The target is a nucleotidyltransferase family protein from Actinomycetes, and the binder is a nanobody (VHH).

Target sequence: MNLDEQPLFRSLASLDLPADDFIIAGSGPMLAHGIRSTLGDLDVVARGAAWDKALTLGTPSPAPLGYVDHIVLHSGEIEILDGWFDYDADKVIDEFEIFCGIRFAPLGKVLEWKKRLDREKDREDIEAINRYMNDGN

Starting nanobody: QVQLQESGGGLVQPGGSLRLSCAASGFTDGDSILSWVRQAPGEGREWVSSIILDNGKTYYADSVKGRFTIARDNVKNTLYLLMDSLKSDDTAVYYCARYPGNDRGYSWGQGTQVTVSS

This is the structural model for those sequences.
Amino acid sequence: MNLDEQPLFRSLASLDLPADDFIIAGSGPMLAHGIRSTLGDLDVVARGAAWDKALTLGTPSPAPLGYVDHIVLHSGEIEILDGWFDYDADKVIDEFEIFCGIRFAPLGKVLEWKKRLDREKDREDIEAINRYMNDGN
Amino acid sequence: QVQLQESGGGLVQPGGSLRLSCAASGFTDGDSILSWVRQAPGEGREWVSSIILDNGKTYYADSVKGRFTIARDNVKNTLYLLMDSLKSDDTAVYYCARYPGNDRGYSWGQGTQVTVSS
């Protein structure tokens, strides 16, 4: 199945965000690589015009793990954040891989972030990412 | 449904201490995040602290780090914010919040007023 045929990515595309001003973080890169077959939501880190567009679509509030604001859209399916924890937002957005014209965080960064959070579900994802990368991917 | 009720606010002198409580009811386990957020008059909401229920990891805004402590009592299903070395800048309504909340986004409490004044 093509990534752009996934319901979450059709929902993302409907927001018409400027492509150079956002990146898919969180678990989204695992879906792009085929490590996961489904996701419940997308975490979108946005700056500049993409964040300005998000402000027309929803109301910002403090993100649950702090540091940044977020806008939650489509019943929680899409979360748009104006940064990513206490990281430099521009560095996060500008270090990427492209799938279907969309910036995705590299798996090495996803691994770093999940190790920082270290929830049970993050440890499961860490194992899956490591297996994928160890198989020459 | 998650319901949240804050208490423990009040008037204190600079340098004083308070303990805020948040009684939680409904579903409060799993990968839930409990947070304290404050709002001073005429300002936006400011994140203060969070705790991840799964692993107990805590996070603090720079403005409160070293002075405030977030803690959870699993038996009583109660979230605390222990506030030491209070400053006038800490004056705000303090909200307890849970993510994910009811339906989507956050579930919020009604808030408790903290006033730091000489």

The site has two main parts: a target loop from S61 to Y67, with H70 and V72 on a nearby strand, and a stretch of helix and loop from K115 to E120. Numbering is sequential along each chain and follows no antibody scheme. All structures and outcomes here are computed predictions, not measurements.

## Variant 1: I52Q+N55Q

In the binder's CDR2, I52 rests against target L65 and R119, while N55 hydrogen-bonds to the backbone of target L117 and D118. What happens if both become glutamine?

Prediction: Modelled binding is far weaker, and the starting design remains the current lead. No reliable pose emerges, so the contacts cannot show which edit is responsible.

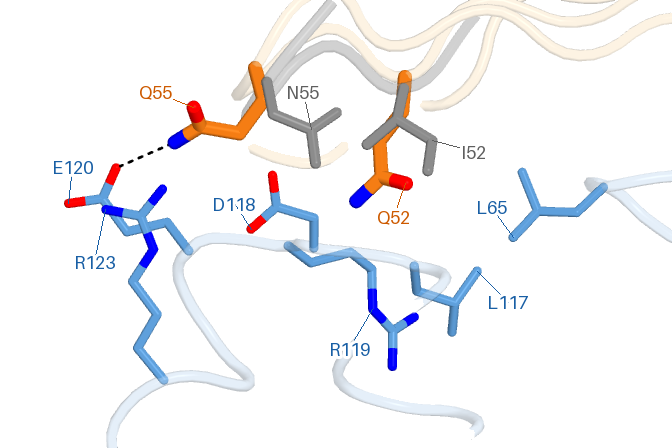
I52Q+N55Q, with old side chains in gray, new ones in orange, and target residues including L65, L117, D118 and R119 in blue. The close-ups each come from a single predicted structure, whose polar contacts are dashed; some don't hold up in repeat predictions, and the text doesn't count them.

## Variant 2: G105P

G105, in the binder's CDR3, has no lasting contact with the target. How does proline fare here?

Prediction: It ranks lower. Proline makes no steady contact either, but binder Y99 loses target H70 while V37 gains target P62. The rigid ring may restrict the shape of CDR3.

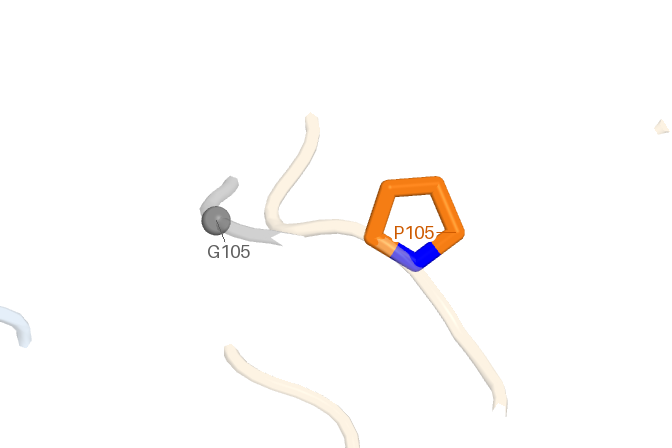
G105P, with the old binder laid onto the new pose and no target residue close enough to draw.

## Variant 3: D54T

Binder D54 lies against target R119 and hydrogen-bonds to the backbone of E120. What does threonine do in its place?

Prediction: The edit is expected to be harmful. T54 keeps neither contact, and binder D31, Y99 and Y106 each lose an interaction. A short, branched side chain may reach this patch poorly.

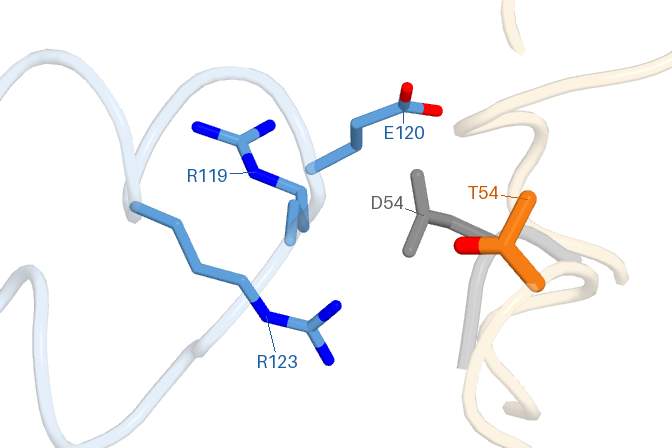
D54T beside target R119, E120 and R123.

## Variant 4: I52S+Y106K

Binder I52 touches target L65 and R119. Y106, in CDR3, leans on target P64 and hydrogen-bonds to the backbone of P62 and A63. What if they become serine and lysine?

Prediction: Computed binding is weaker. S52 loses touch with the target, while K106 hydrogen-bonds to target S61 and H70. The new polar bonds may not repay the lost packing, though neither edit is isolated.

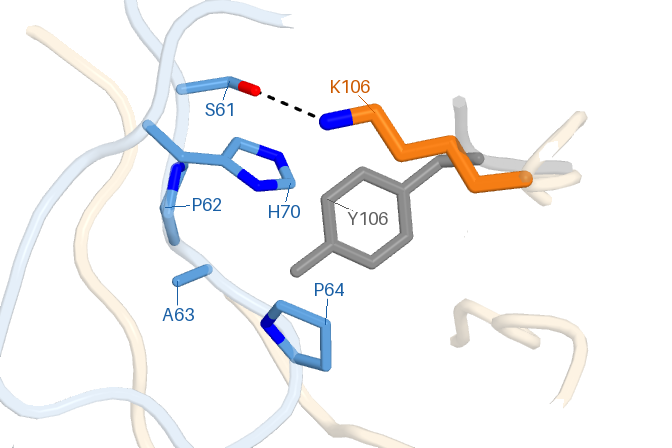
Y106K with target S61, P62, A63, P64 and H70.

## Variant 5: G105S

Binder G105 has no steady partner on the target. Does serine change anything?

Prediction: The edit looks harmless, ranking about level, and is not carried forward. Serine also stays out of contact, and probably constrains the loop less than proline.

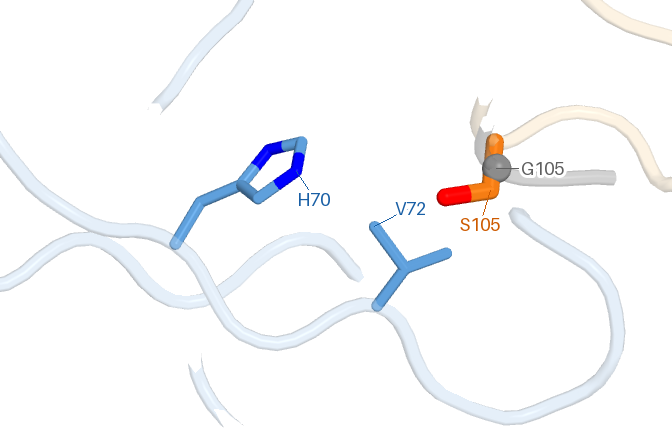
G105S near target H70 and V72.

## Variant 6: Y59M

Y59, in CDR2, sets its ring against target L65. How does methionine compare?

Prediction: Y59M ranks higher and becomes the current lead. M59 still touches L65, while binder V37 gains target P62 and binder W47 loses L65. A flexible, nonpolar chain may fit this leucine more comfortably than tyrosine does.

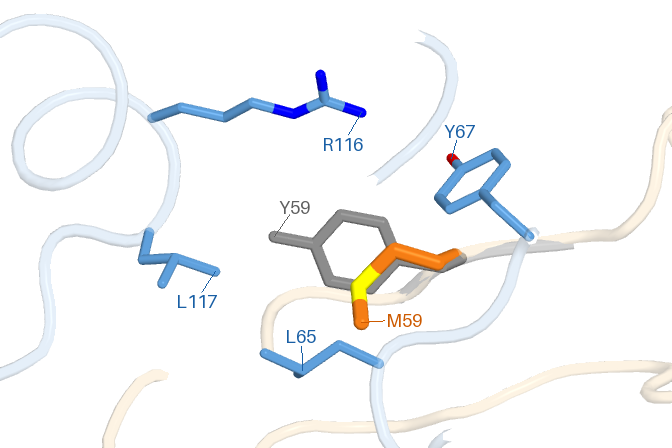
Y59M with target L65, Y67, R116 and L117.

## Variant 7: N55Y+R104I

Binder N55 bonds to the target backbone at L117 and D118, whereas R104 in CDR3 only grazes target S75, G76 and E77. What comes of tyrosine and isoleucine here?

Prediction: The pair ranks far below the current lead, with no dependable pose to inspect. Loss of the N55 hydrogen bonds is a plausible cause, but this variant cannot separate the edits.

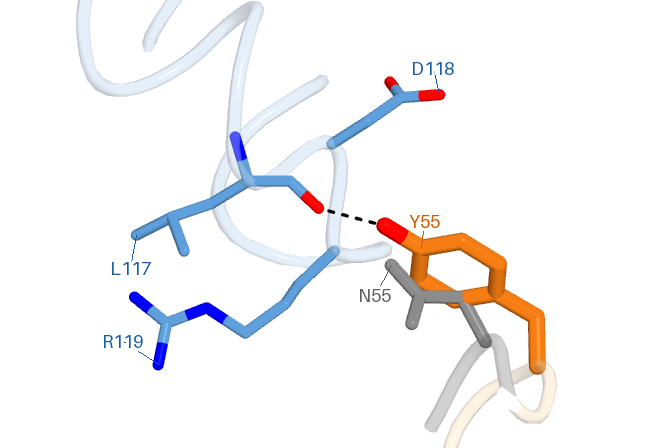
N55Y beside target L117, D118 and R119.

## Variant 8: N55E

Binder N55 offers a neutral amide to the backbone of target L117 and D118. What if glutamate replaces it?

Prediction: Expected binding is much weaker, and the binder's placement is uncertain. Glutamate is longer, negatively charged and unable to donate a side-chain hydrogen bond, any of which could spoil the fit.

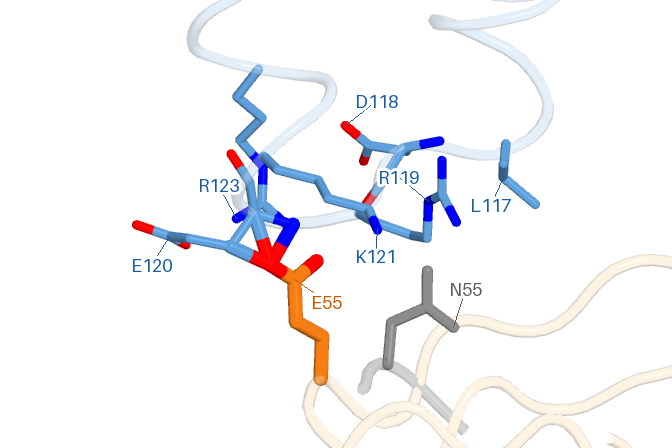
N55E with target L117 through K121 and R123.

## Variant 9: D31G+I52F

D31, in CDR1, forms a salt bridge with target K121, and binder I52 contacts target L65 and R119. How do glycine and phenylalanine fare?

Prediction: Together they rank far lower. The salt bridge disappears, F52 touches target L65 and L117 but not R119, and binder M59 loses L65. The lost charge pair, crowding by the ring, or both could be responsible.

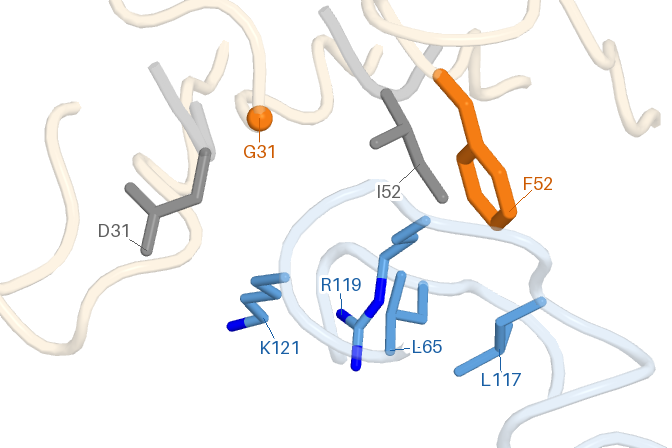
D31G+I52F with target L65, L117, R119 and K121.

## Variant 10: D54H

Binder D54 touches target R119 and bonds to the backbone of E120, but also sits near that glutamate's negative charge. What does histidine bring?

Prediction: Modelled binding is weaker. H54 rests on both residues without the hydrogen bond, and binder D31 now meets E120, bringing its own negative charge close. Removing one repulsion may not offset these changes.

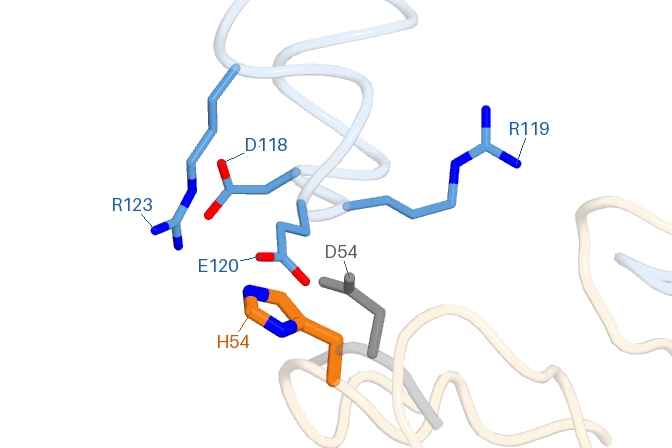
D54H with target D118, R119, E120 and R123.

## Variant 11: S50Y

S50, in CDR2, hydrogen-bonds to the backbone of target P64. What happens when tyrosine supplies the hydroxyl instead?

Prediction: The edit is computed to be very harmful. Y50 loses the bond and lies against target L65, which binder M59 no longer touches. The ring probably crowds a spot suited to a small polar group.

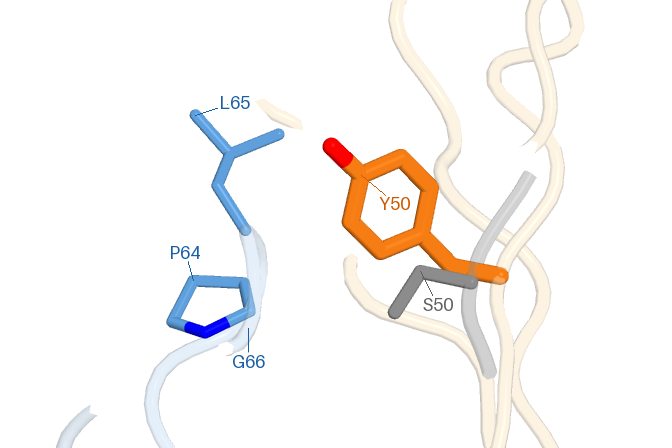
S50Y beside target P64, L65 and G66.

## Variant 12: Y99W

Y99, in CDR3, rests on target P64. What does the larger tryptophan do?

Prediction: Computed binding is stronger, and Y99W joins Y59M in the current lead. W99 keeps P64 and reaches target H70 and V72, although binder V37 loses target P62. The broader ring likely bridges the target's loop and strand.

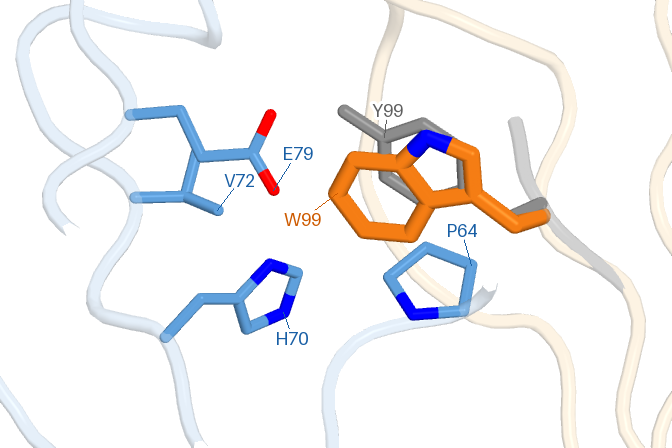
Y99W with target P64, H70, V72 and E79.

## Variant 13: S35Y+D54Y

S35, in CDR1, bonds to the backbone of target P64, while binder D54 meets target R119 and E120. What if both become tyrosine?

Prediction: The ranking is about unchanged, and neither edit is kept. Y35 lies on target P64, while Y54 spreads over target R119, E120 and R123 and hydrogen-bonds to R123. These gains may balance the backbone bonds lost at both positions and at binder Y106.

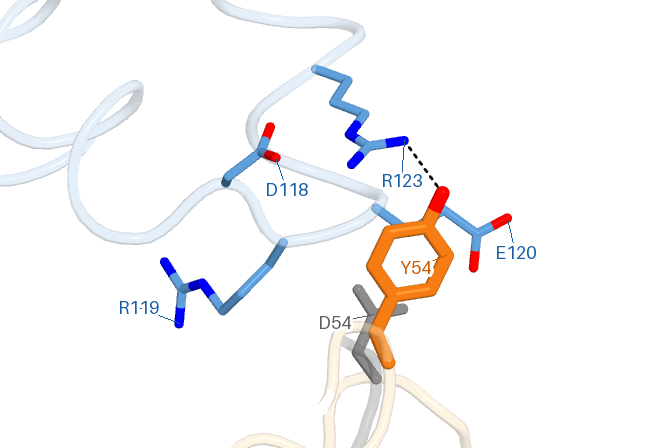
D54Y with target D118, R119, E120 and R123.

## Variant 14: N55Y

Binder N55 still bonds to the backbone of target L117 and D118. How does tyrosine fare with binder R104 left alone?

Prediction: It ranks far lower and yields no trustworthy pose, so N55Y alone is enough for a large drop. The site probably needs asparagine's particular length and hydrogen-bonding pattern.

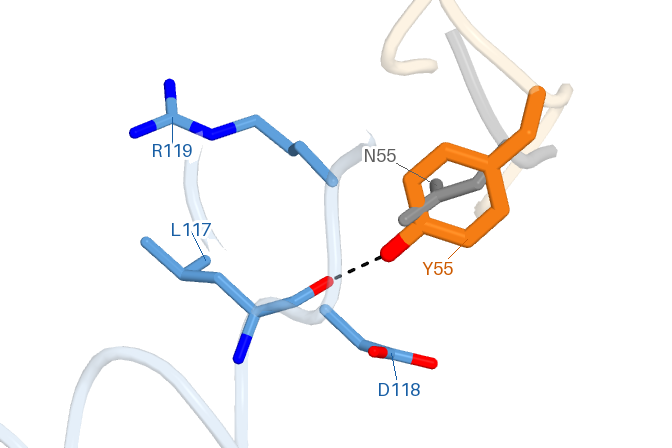
N55Y near target L117, D118 and R119.

## Variant 15: S35F+M59F

Binder S35 bonds to the backbone of target P64, and binder M59 now touches target L65 and Y67. What do two phenylalanines do?

Prediction: The pair comes out about even and is not adopted. F35 rests on target P64, F59 keeps only target L65, and binder Y106 gains a hydrogen bond to target H70. The edits could each be neutral, or could cancel.

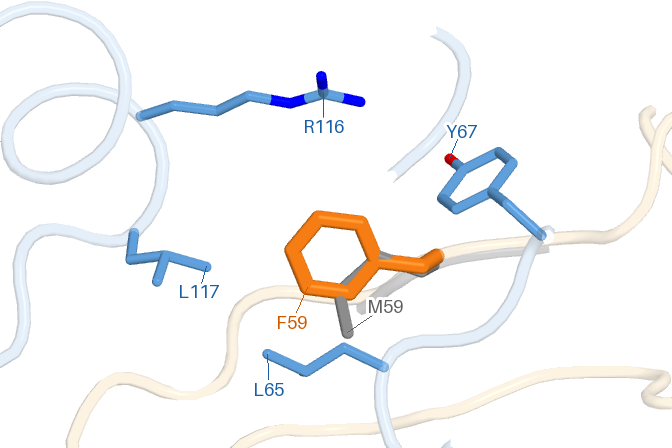
M59F with target L65, Y67, R116 and L117.

## Variant 16: I52L+M59Y

Binder I52 contacts target L65 and R119, and binder M59 contacts target L65 and Y67. What if leucine takes position 52 and tyrosine returns to 59?

Prediction: Expected binding is weaker. L52 keeps both partners, but Y59 only brushes the target. This agrees with the earlier preference for methionine over tyrosine, though leucine may contribute too.

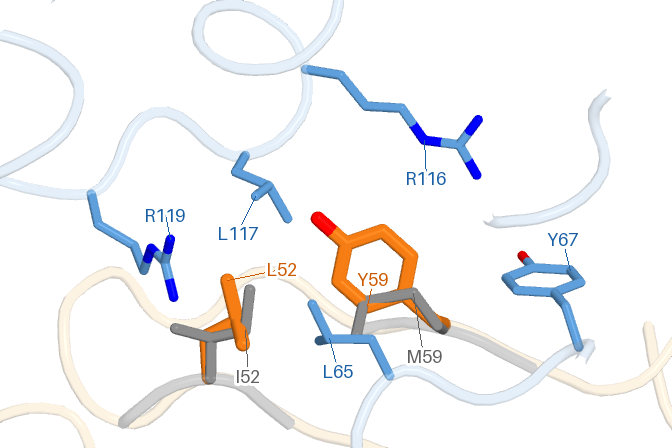
I52L+M59Y with target L65, Y67, R116, L117 and R119.

## Variant 17: T28I+S35F

In CDR1, T28 has no lasting target contact, and S35 bonds to the backbone of target P64. How do isoleucine and phenylalanine compare?

Prediction: The pair ranks higher and enters the current lead. I28 stays out of contact, and F35 trades the bond for packing against P64. Binder V37, D103 and Y106 gain target P62, S75 and H70 respectively, while binder M59, W99 and Y106 each lose a contact. An aromatic ring on proline may help, but neither edit is tested alone.

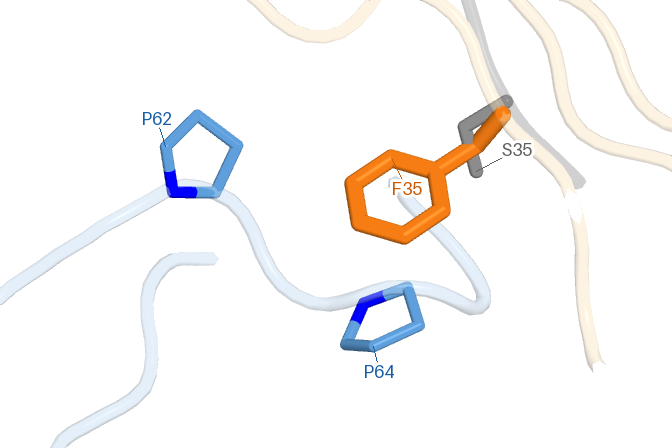
S35F beside target P62 and P64.

## What this target wants

The best design carries T28I+S35F+Y59M+Y99W. It ranks far above the start, and its interface is predicted with confidence.

Final nanobody: QVQLQESGGGLVQPGGSLRLSCAASGFIDGDSILFWVRQAPGEGREWVSSIILDNGKTMYADSVKGRFTIARDNVKNTLYLLMDSLKSDDTAVYYCARWPGNDRGYSWGQGTQVTVSS

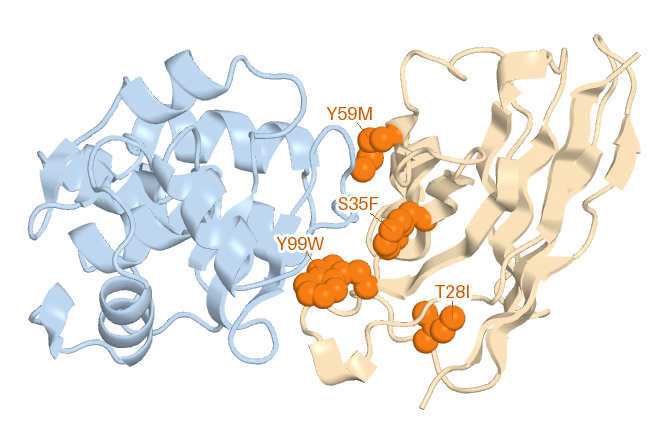
The final complex, with the target in pale blue, the binder in pale orange and side chains that differ from the start as orange spheres.

The predictions favor nonpolar and aromatic cover over the target loop. Binder I33, F35 and W99 surround target P64, and binder I33, I52 and M59 meet target L65. Framework V37 and R45 touch target P62, and framework W47 covers target G66 and Y67. On the strand, binder W99 reaches target V72 and binder Y106 bonds to target H70. Methionine at 59 and tryptophan at 99 have the clearest support, since each helps as a single edit.

In CDR2, the predictions favor polar side chains that bond to the target backbone: binder S50 to P64, D54 to E120, N55 to L117 and D118, and K57 to R116. They argue against replacing binder N55, and against tyrosine at 50, threonine or histidine at 54, and proline at 105. Keeping I52 also looks prudent, although every change there comes with a second edit.